Mutational analysis of a minibinder against an actinomycete anti-anti-sigma factor

The target was an anti-anti-sigma factor from Actinomycetes, possibly a single domain of the protein, and the binder was a 63-residue miniprotein.

Target sequence: MTAPLTLTTGHHPDGRPLLTAHGEIDLTTIAEFGAALATAVGDGRPVVVDLTGVDYLDSGAINALFTHADHLHLIVNPLLMSAMTVSGLTTLVTIEQSTTQA

Starting binder sequence: DDIEKTAKELYKEMVKEGVKEAKELAKKSGKKTKEKIKRMFANLLENAEDLYKNFIKILKKKE

Modelled complex:
């Protein structure tokens, strides 16, 4: 069994919805991640997505992030920053890199 | 058009940069993490055409 995805919702200190993820986002968890993203964005609200606890993304996860690109601020770890660079997401979405690995 | 040509070149450079960063990170990583990096990037590169299509689609809508 792969590690499950844990998703937590809340608010960033500045009032934006905050979606926090831990684990892996792949074919087995993408439906849950995609649904949470869509709910947090709602009708176009800016959302902070904290992915610092995520240690695996596949192309499906990247495509889910593309879907909401205009509304996202991502917080990633160094591993995910490299994945964001390869996919081109770094040019479309505001991405903040954290040195903290969860 | 000119936006698509520029985007294709930018995309190729981003792939090169991302692979370089991943290799540097893998060198600092233990065996388990290095294997995960390899799996992740193999998946991303295997699906690079779909990623590029979505990248260009979103880029064109932002312009």
């Amino acid at each position: 069994m792969t590690a499950p995805l844990t998703l937590t919702t809340g608010h960033h200190p500045d009032g934006r919805p905050l979606l926090t993820a831990h684990g892996e986002i792949d074919l087995t968890t993408i439906a849950e991640f995609g649904a949470a993203l869509a709910t947090a964005v709602g009708d176009g609200r800016p959302v902070v997505v904290d992915l610092t606890g995520v240690d695996y993304l596949d192309s499906g996860a990247i495509n889910a992030l593309f879907t909401h690109a205009d509304h996202l601020h991502l917080i990633v770890n160094p591993l995910l920053m490299s994945a964001m660079t390869v996919s081109g997401l770094t040019t479309l979405v505001t991405i903040e890199q954290s040195t903290t690995q969860a | 058009d000119d936006i698509e040509k520029t985007a294709k070149e930018l995309y190729k450079e981003m792939v090169k940069e991302g692979v370089k960063e991943a290799k540097e990170l893998a060198k600092k990583s233990g065996k388990k993490t290095k294997e995960k990096i390899k799996r992740m990037f193999a998946n991303l590169l295997e699906n690079a055409e779909d990623l590029y299509k979505n990248f260009i689609k979103i880029l064109k809508k932002k312009e």

The site comprised helical target residues, including S59, I62, N63, F66, P78 to A83, T85 to S87 and L92, and loop residues E24, D55 to D58, D70 and G88. Binder helix 2 supplied most of the starting interface, from K36 beside target E24 and D55 to K62 beside target D70. Helix 1 added contacts through Y11, M14, E21 and L25. All structures and binding effects are model predictions, and experiments might show otherwise. Each design was compared with the baseline, the best binder up to that point. Mutations refer to binder positions.

Design 1. According to the model, K62R likely enhanced binding. At the end of helix 2, K62 had formed a salt bridge with target D70. Arginine kept that bridge, lay against target L92 and hydrogen-bonded to its backbone, while binder L44 gained contact with target D58. The broad guanidinium group can serve several partners at once, which may explain the gain. K62R entered the baseline.

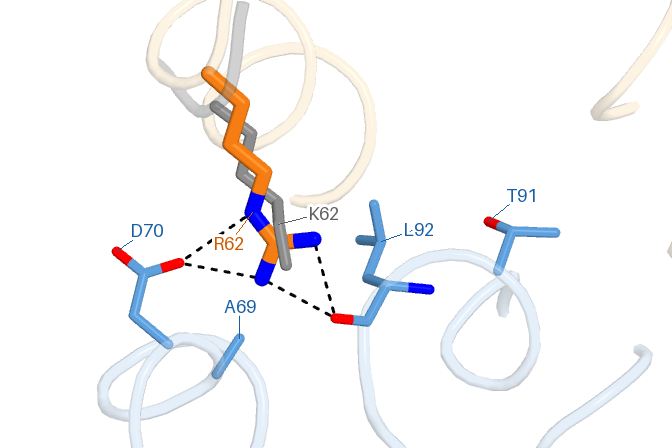
K62R with target A69, D70, T91 and L92, showing the old side chain in gray, the new one in orange and target residues in blue. Each close-up shows one of several predicted models, with close polar atoms joined by dashes; only those that persist from model to model count as bonds in the text.

Design 2. For M14S, the predicted consequence was that binding held. In helix 1, M14 had rested against target G88 and T91, whereas the shorter serine hydrogen-bonded to the backbone of target T85. The new polar contact apparently offset the lost packing, and the baseline was unchanged.

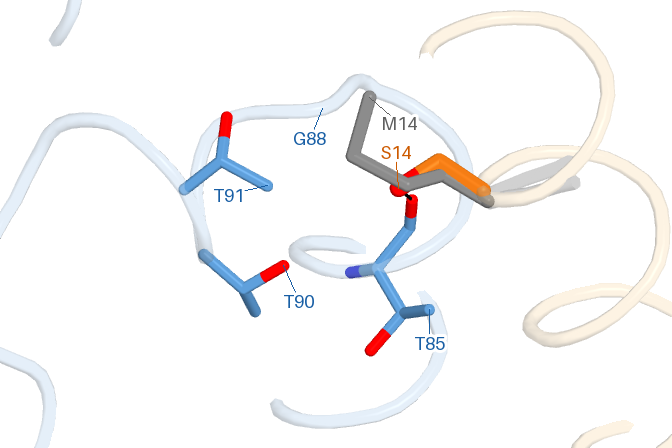
M14S with target T85, G88, T90 and T91.

Design 3. With K5R, the binder was expected to bind much as before. Neither lysine nor arginine at this early helix 1 position made a lasting contact with the target, and the charge was conserved. The mutation was not retained.

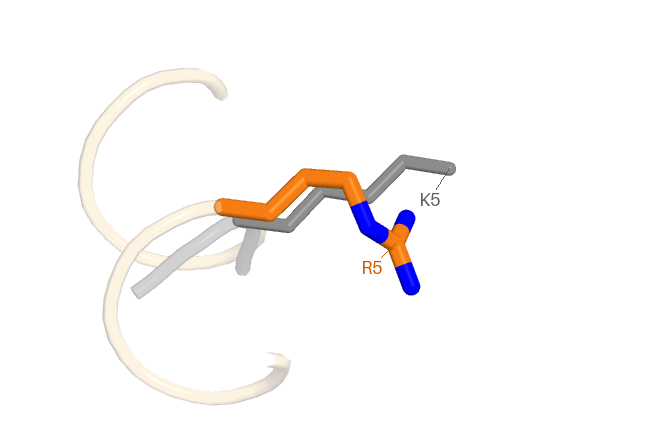
K5R, with no target residue near enough to be drawn.

Design 4. The G18V variant's predicted affinity probably sank below the baseline. In helix 1, G18 had only grazed target S82, T85 and V86. Valine pressed against V86, but contacts were lost between binder M14 and target G88, binder R39 and target Y56, and binder L44 and target D58. This suggested that a branched side chain in so tight a space displaced the binder. Glycine was kept.

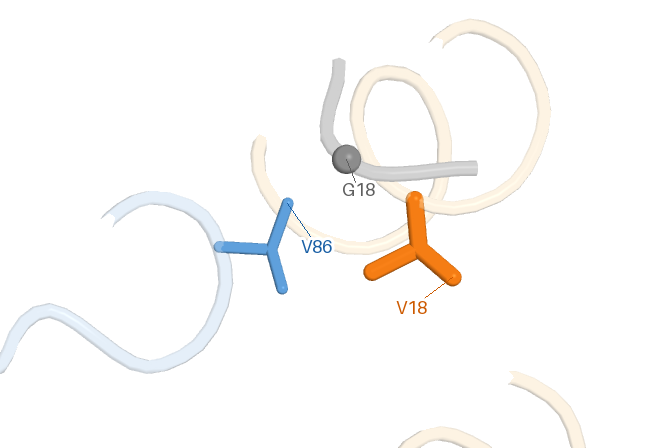
G18V with target V86, the old binder overlaid on the new pose.

Design 5. With F41I/L51V in place, the modelled binder plausibly bound the target better. Both mutations reduced hydrophobic bulk in helix 2. F41 had contacted target S82, A83 and V86, of which isoleucine kept only S82, and position 51 moved from target S59 and I62 to S87. Binder E21 gained a hydrogen bond to target T85, and binder L44 exchanged target D58 for V86. Smaller side chains may have let the binder settle more snugly against the stretch around V86, although neither mutation was tested alone. Both were carried forward.

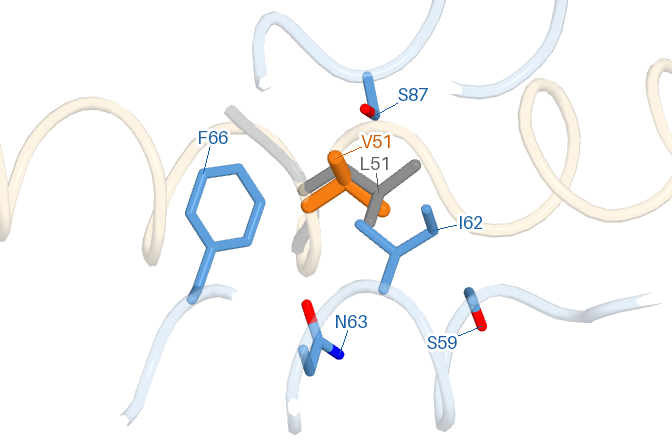
L51V with target S59, I62, N63, F66 and S87.

Design 6. The model indicated that K61E likely had no effect on binding. Near the end of helix 2, K61 had formed a salt bridge with target D70, and glutamate made no persistent target contact. The bridge seemed dispensable, perhaps because binder R62 also paired with D70. The baseline kept lysine.

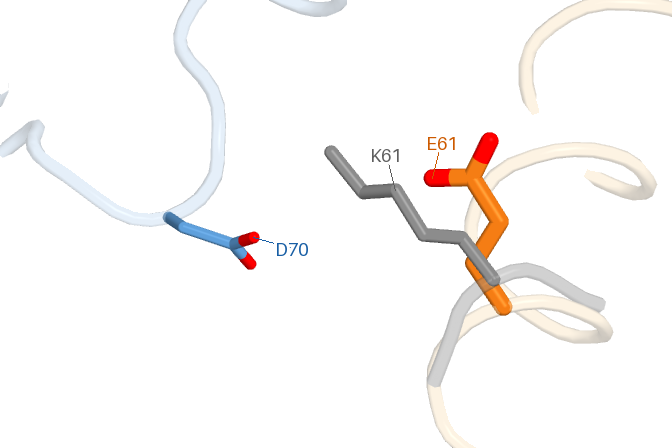
K61E with target D70.

Design 7. When M14S was introduced into the current baseline, predicted binding improved. As in design 2, contacts with target G88 and T91 gave way to a hydrogen bond with the T85 backbone. Binder I41 also lost contact with target S82. The baseline now contained F41I/L51V, which may have positioned serine more favorably, but the contacts did not explain the different outcome. M14S was adopted.

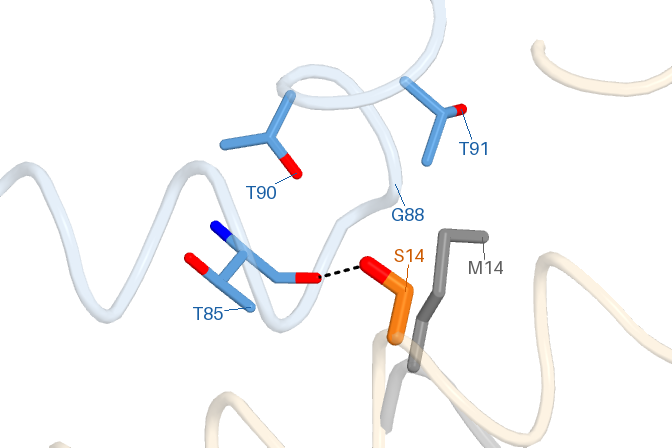
M14S in the F41I/L51V/K62R background, with target T85, G88, T90 and T91.

Design 8. With E17Q/N43D, the modelled binder appeared to bind about as avidly as before. Position 17 in helix 1 lay against target T85 with either side chain. In helix 2, aspartate preserved the contact of N43 with target D58 and its hydrogen bond to the S59 backbone. It added a hydrogen bond to the S59 side chain but brought negative charge close to D58, and these effects may have cancelled. Binder I58 lost contact with target F66. Neither mutation was retained.

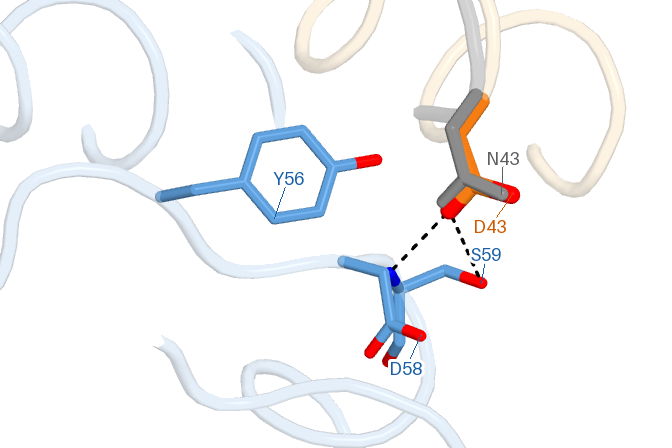
N43D with target Y56, D58 and S59.

Design 9. The N54H variant's computed affinity probably stayed level with the baseline. In helix 2, N54 had hydrogen-bonded to target N63 and leaned against F66. Histidine filled both roles and added packing with N63, so either polar side chain seemed to suit this position. Asparagine was kept.

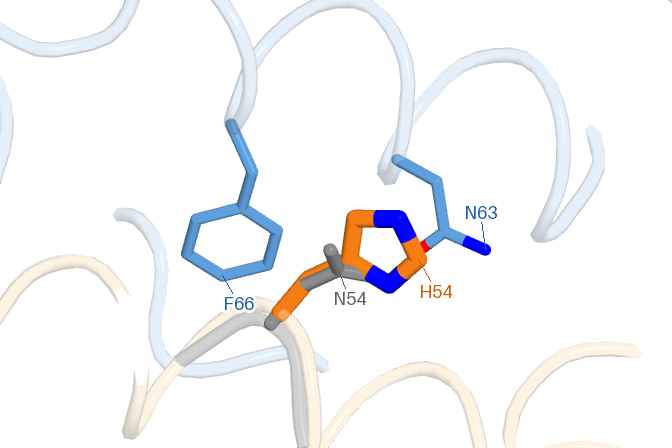
N54H with target N63 and F66.

Design 10. With K61R in place, predicted binding was plausibly the same. In this baseline K61 had no stable target contact. Arginine formed a salt bridge with target D70, while binder I58 lost contact with target F66. Together with design 6, this suggested that pairing position 61 with D70 mattered little. The mutation was not adopted.

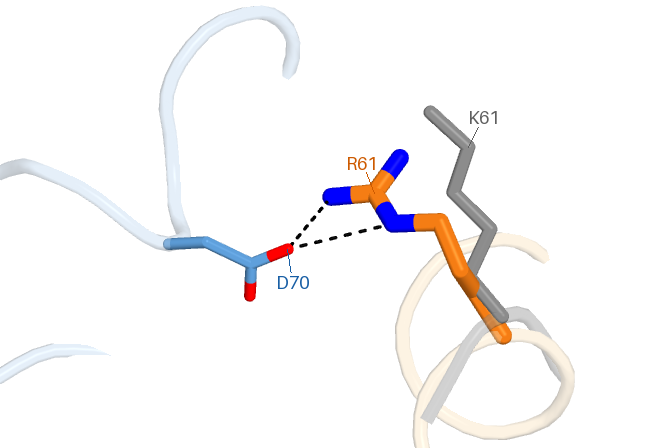
K61R with target D70.

Design 11. By the model's account, L25W/I41L likely diminished binding. In helix 1, L25 had covered target P78 and L79, but tryptophan reached only P78. Position 41 contacted target V86 as either isoleucine or leucine. A poor fit of the bulky indole near L79 was one possible cause, although the two mutations were not separated. Both were discarded.

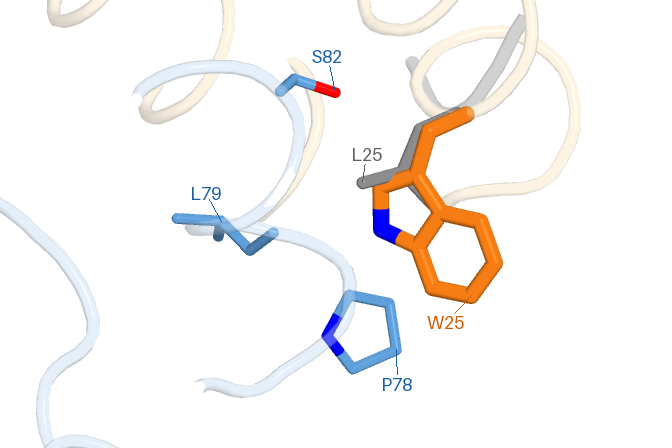
L25W with target P78, L79 and S82.

Design 12. For I58V, the prediction was that binding held. Isoleucine and valine at this helix 2 position both nestled against target F66, A69 and L92. The shorter branched side chain was apparently enough to cover this nonpolar patch. The baseline kept isoleucine.

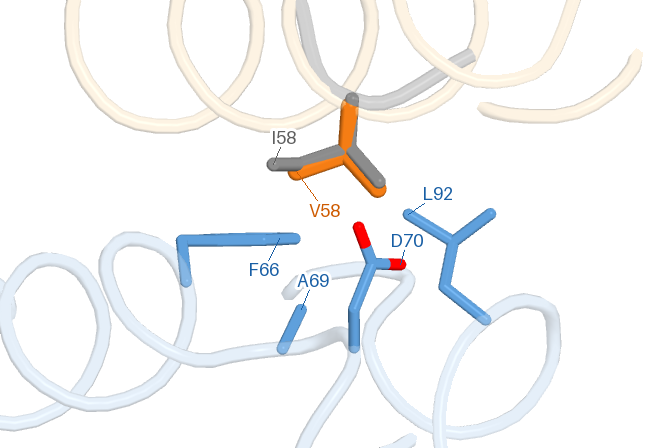
I58V with target F66, A69, D70 and L92.

Design 13. With L45W, the binder was expected to bind the target less avidly. In helix 2, L45 had only brushed target V86, and tryptophan found no consistent target partner. Binder I58 lost contact with target F66, but that also happened in neutral designs, so the contacts did not explain the decline. The large ring may have disturbed packing within the binder. Leucine was kept.

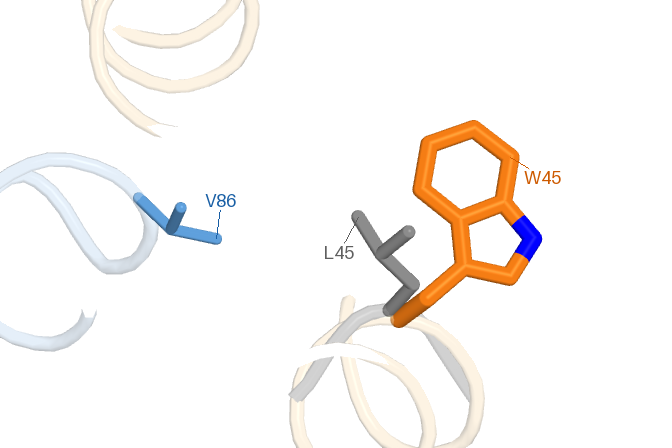
L45W with target V86.

Design 14. The V15A variant's predicted affinity probably remained at the baseline level. Both side chains at this helix 1 position made only marginal contact with target T85 and V86, so shortening it presumably removed little from the interface. Binder I58 again lost contact with target F66. The mutation was not retained.

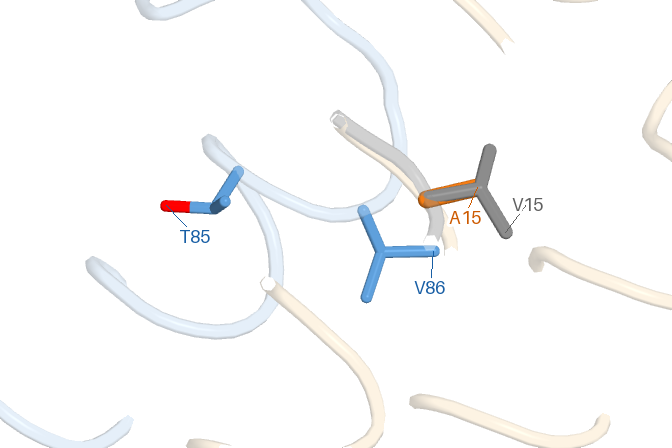
V15A with target T85 and V86.

Design 15. With F55Q in place, the modelled binder plausibly bound the target far worse. In helix 2, F55 had sat among target F66, G88 and L92. Glutamine still reached F66 and L92 and hydrogen-bonded to target T91, but it lost G88, and binder I58 and R62 no longer packed against L92. The aromatic ring therefore seemed to anchor a hydrophobic cluster that a polar amide could not sustain, even with a new hydrogen bond. Phenylalanine was kept.

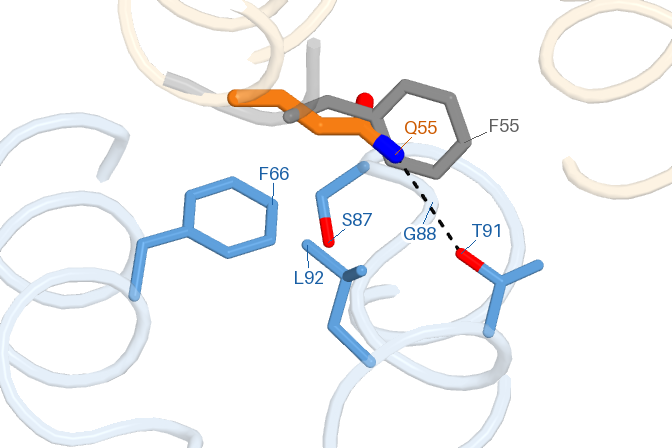
F55Q with target F66, S87, G88, T91 and L92.

Design 16. In the model, R39A likely had no effect on binding. In helix 2, R39 had lain against target Y56, which alanine scarcely reached. That contact appeared to contribute little, perhaps because binder M40 also covered Y56. The baseline was unchanged.

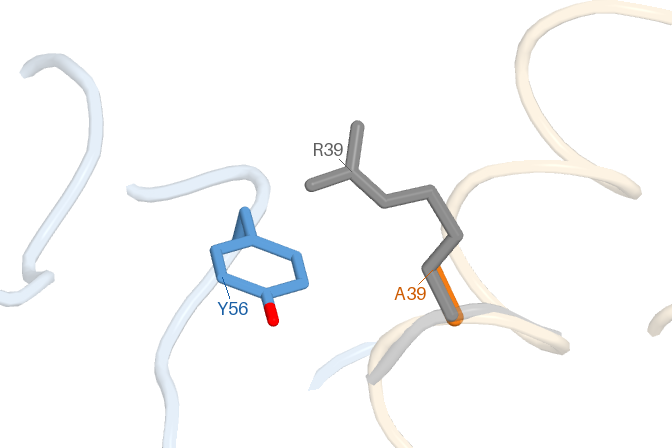
R39A with target Y56.

The best binder overall was design 7, which carried M14S/F41I/L51V/K62R. Its predicted binding was far better than that of the starting binder, and its interface was modelled with confidence.

Final binder sequence: DDIEKTAKELYKESVKEGVKEAKELAKKSGKKTKEKIKRMIANLLENAEDVYKNFIKILKKRE

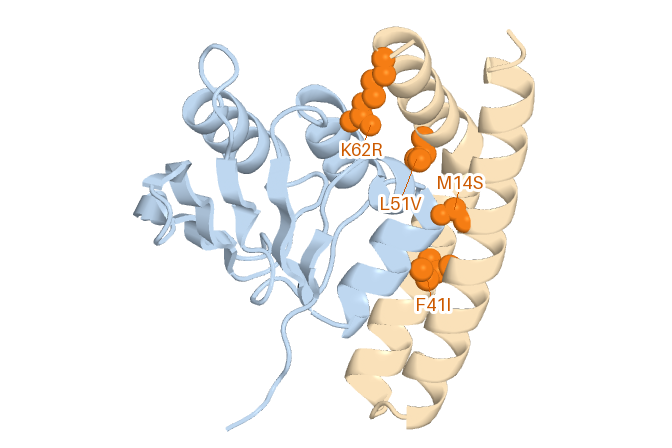
The final complex, with the target in pale blue, the binder in pale orange and side chains that differ from the start as orange spheres.

Overall, the predictions favored a hydrophobic face on binder helix 2. The clearest preference was for a large nonpolar side chain, phenylalanine here, at position 55 against target F66, G88 and L92, with isoleucine or valine beside it at 58. Arginine was favored at 62, where it engaged both target D70 and the L92 backbone. The smaller pair I41 and V51 was preferred near target V86 and S87, and in that background so was serine at 14, bonded to the target T85 backbone. Asparagine or histidine served at 54 opposite target N63. Binder M40 and L44 covered the nonpolar surface around target A83, and binder K36 paired with target E24 and D55, but these positions were not varied.

The predictions disfavored polar glutamine at 55 most strongly, and also added bulk at G18 or L45 and the L25W/I41L combination. Mutations at positions 5, 15, 39 and 61, and the E17Q/N43D pair, made little computed difference.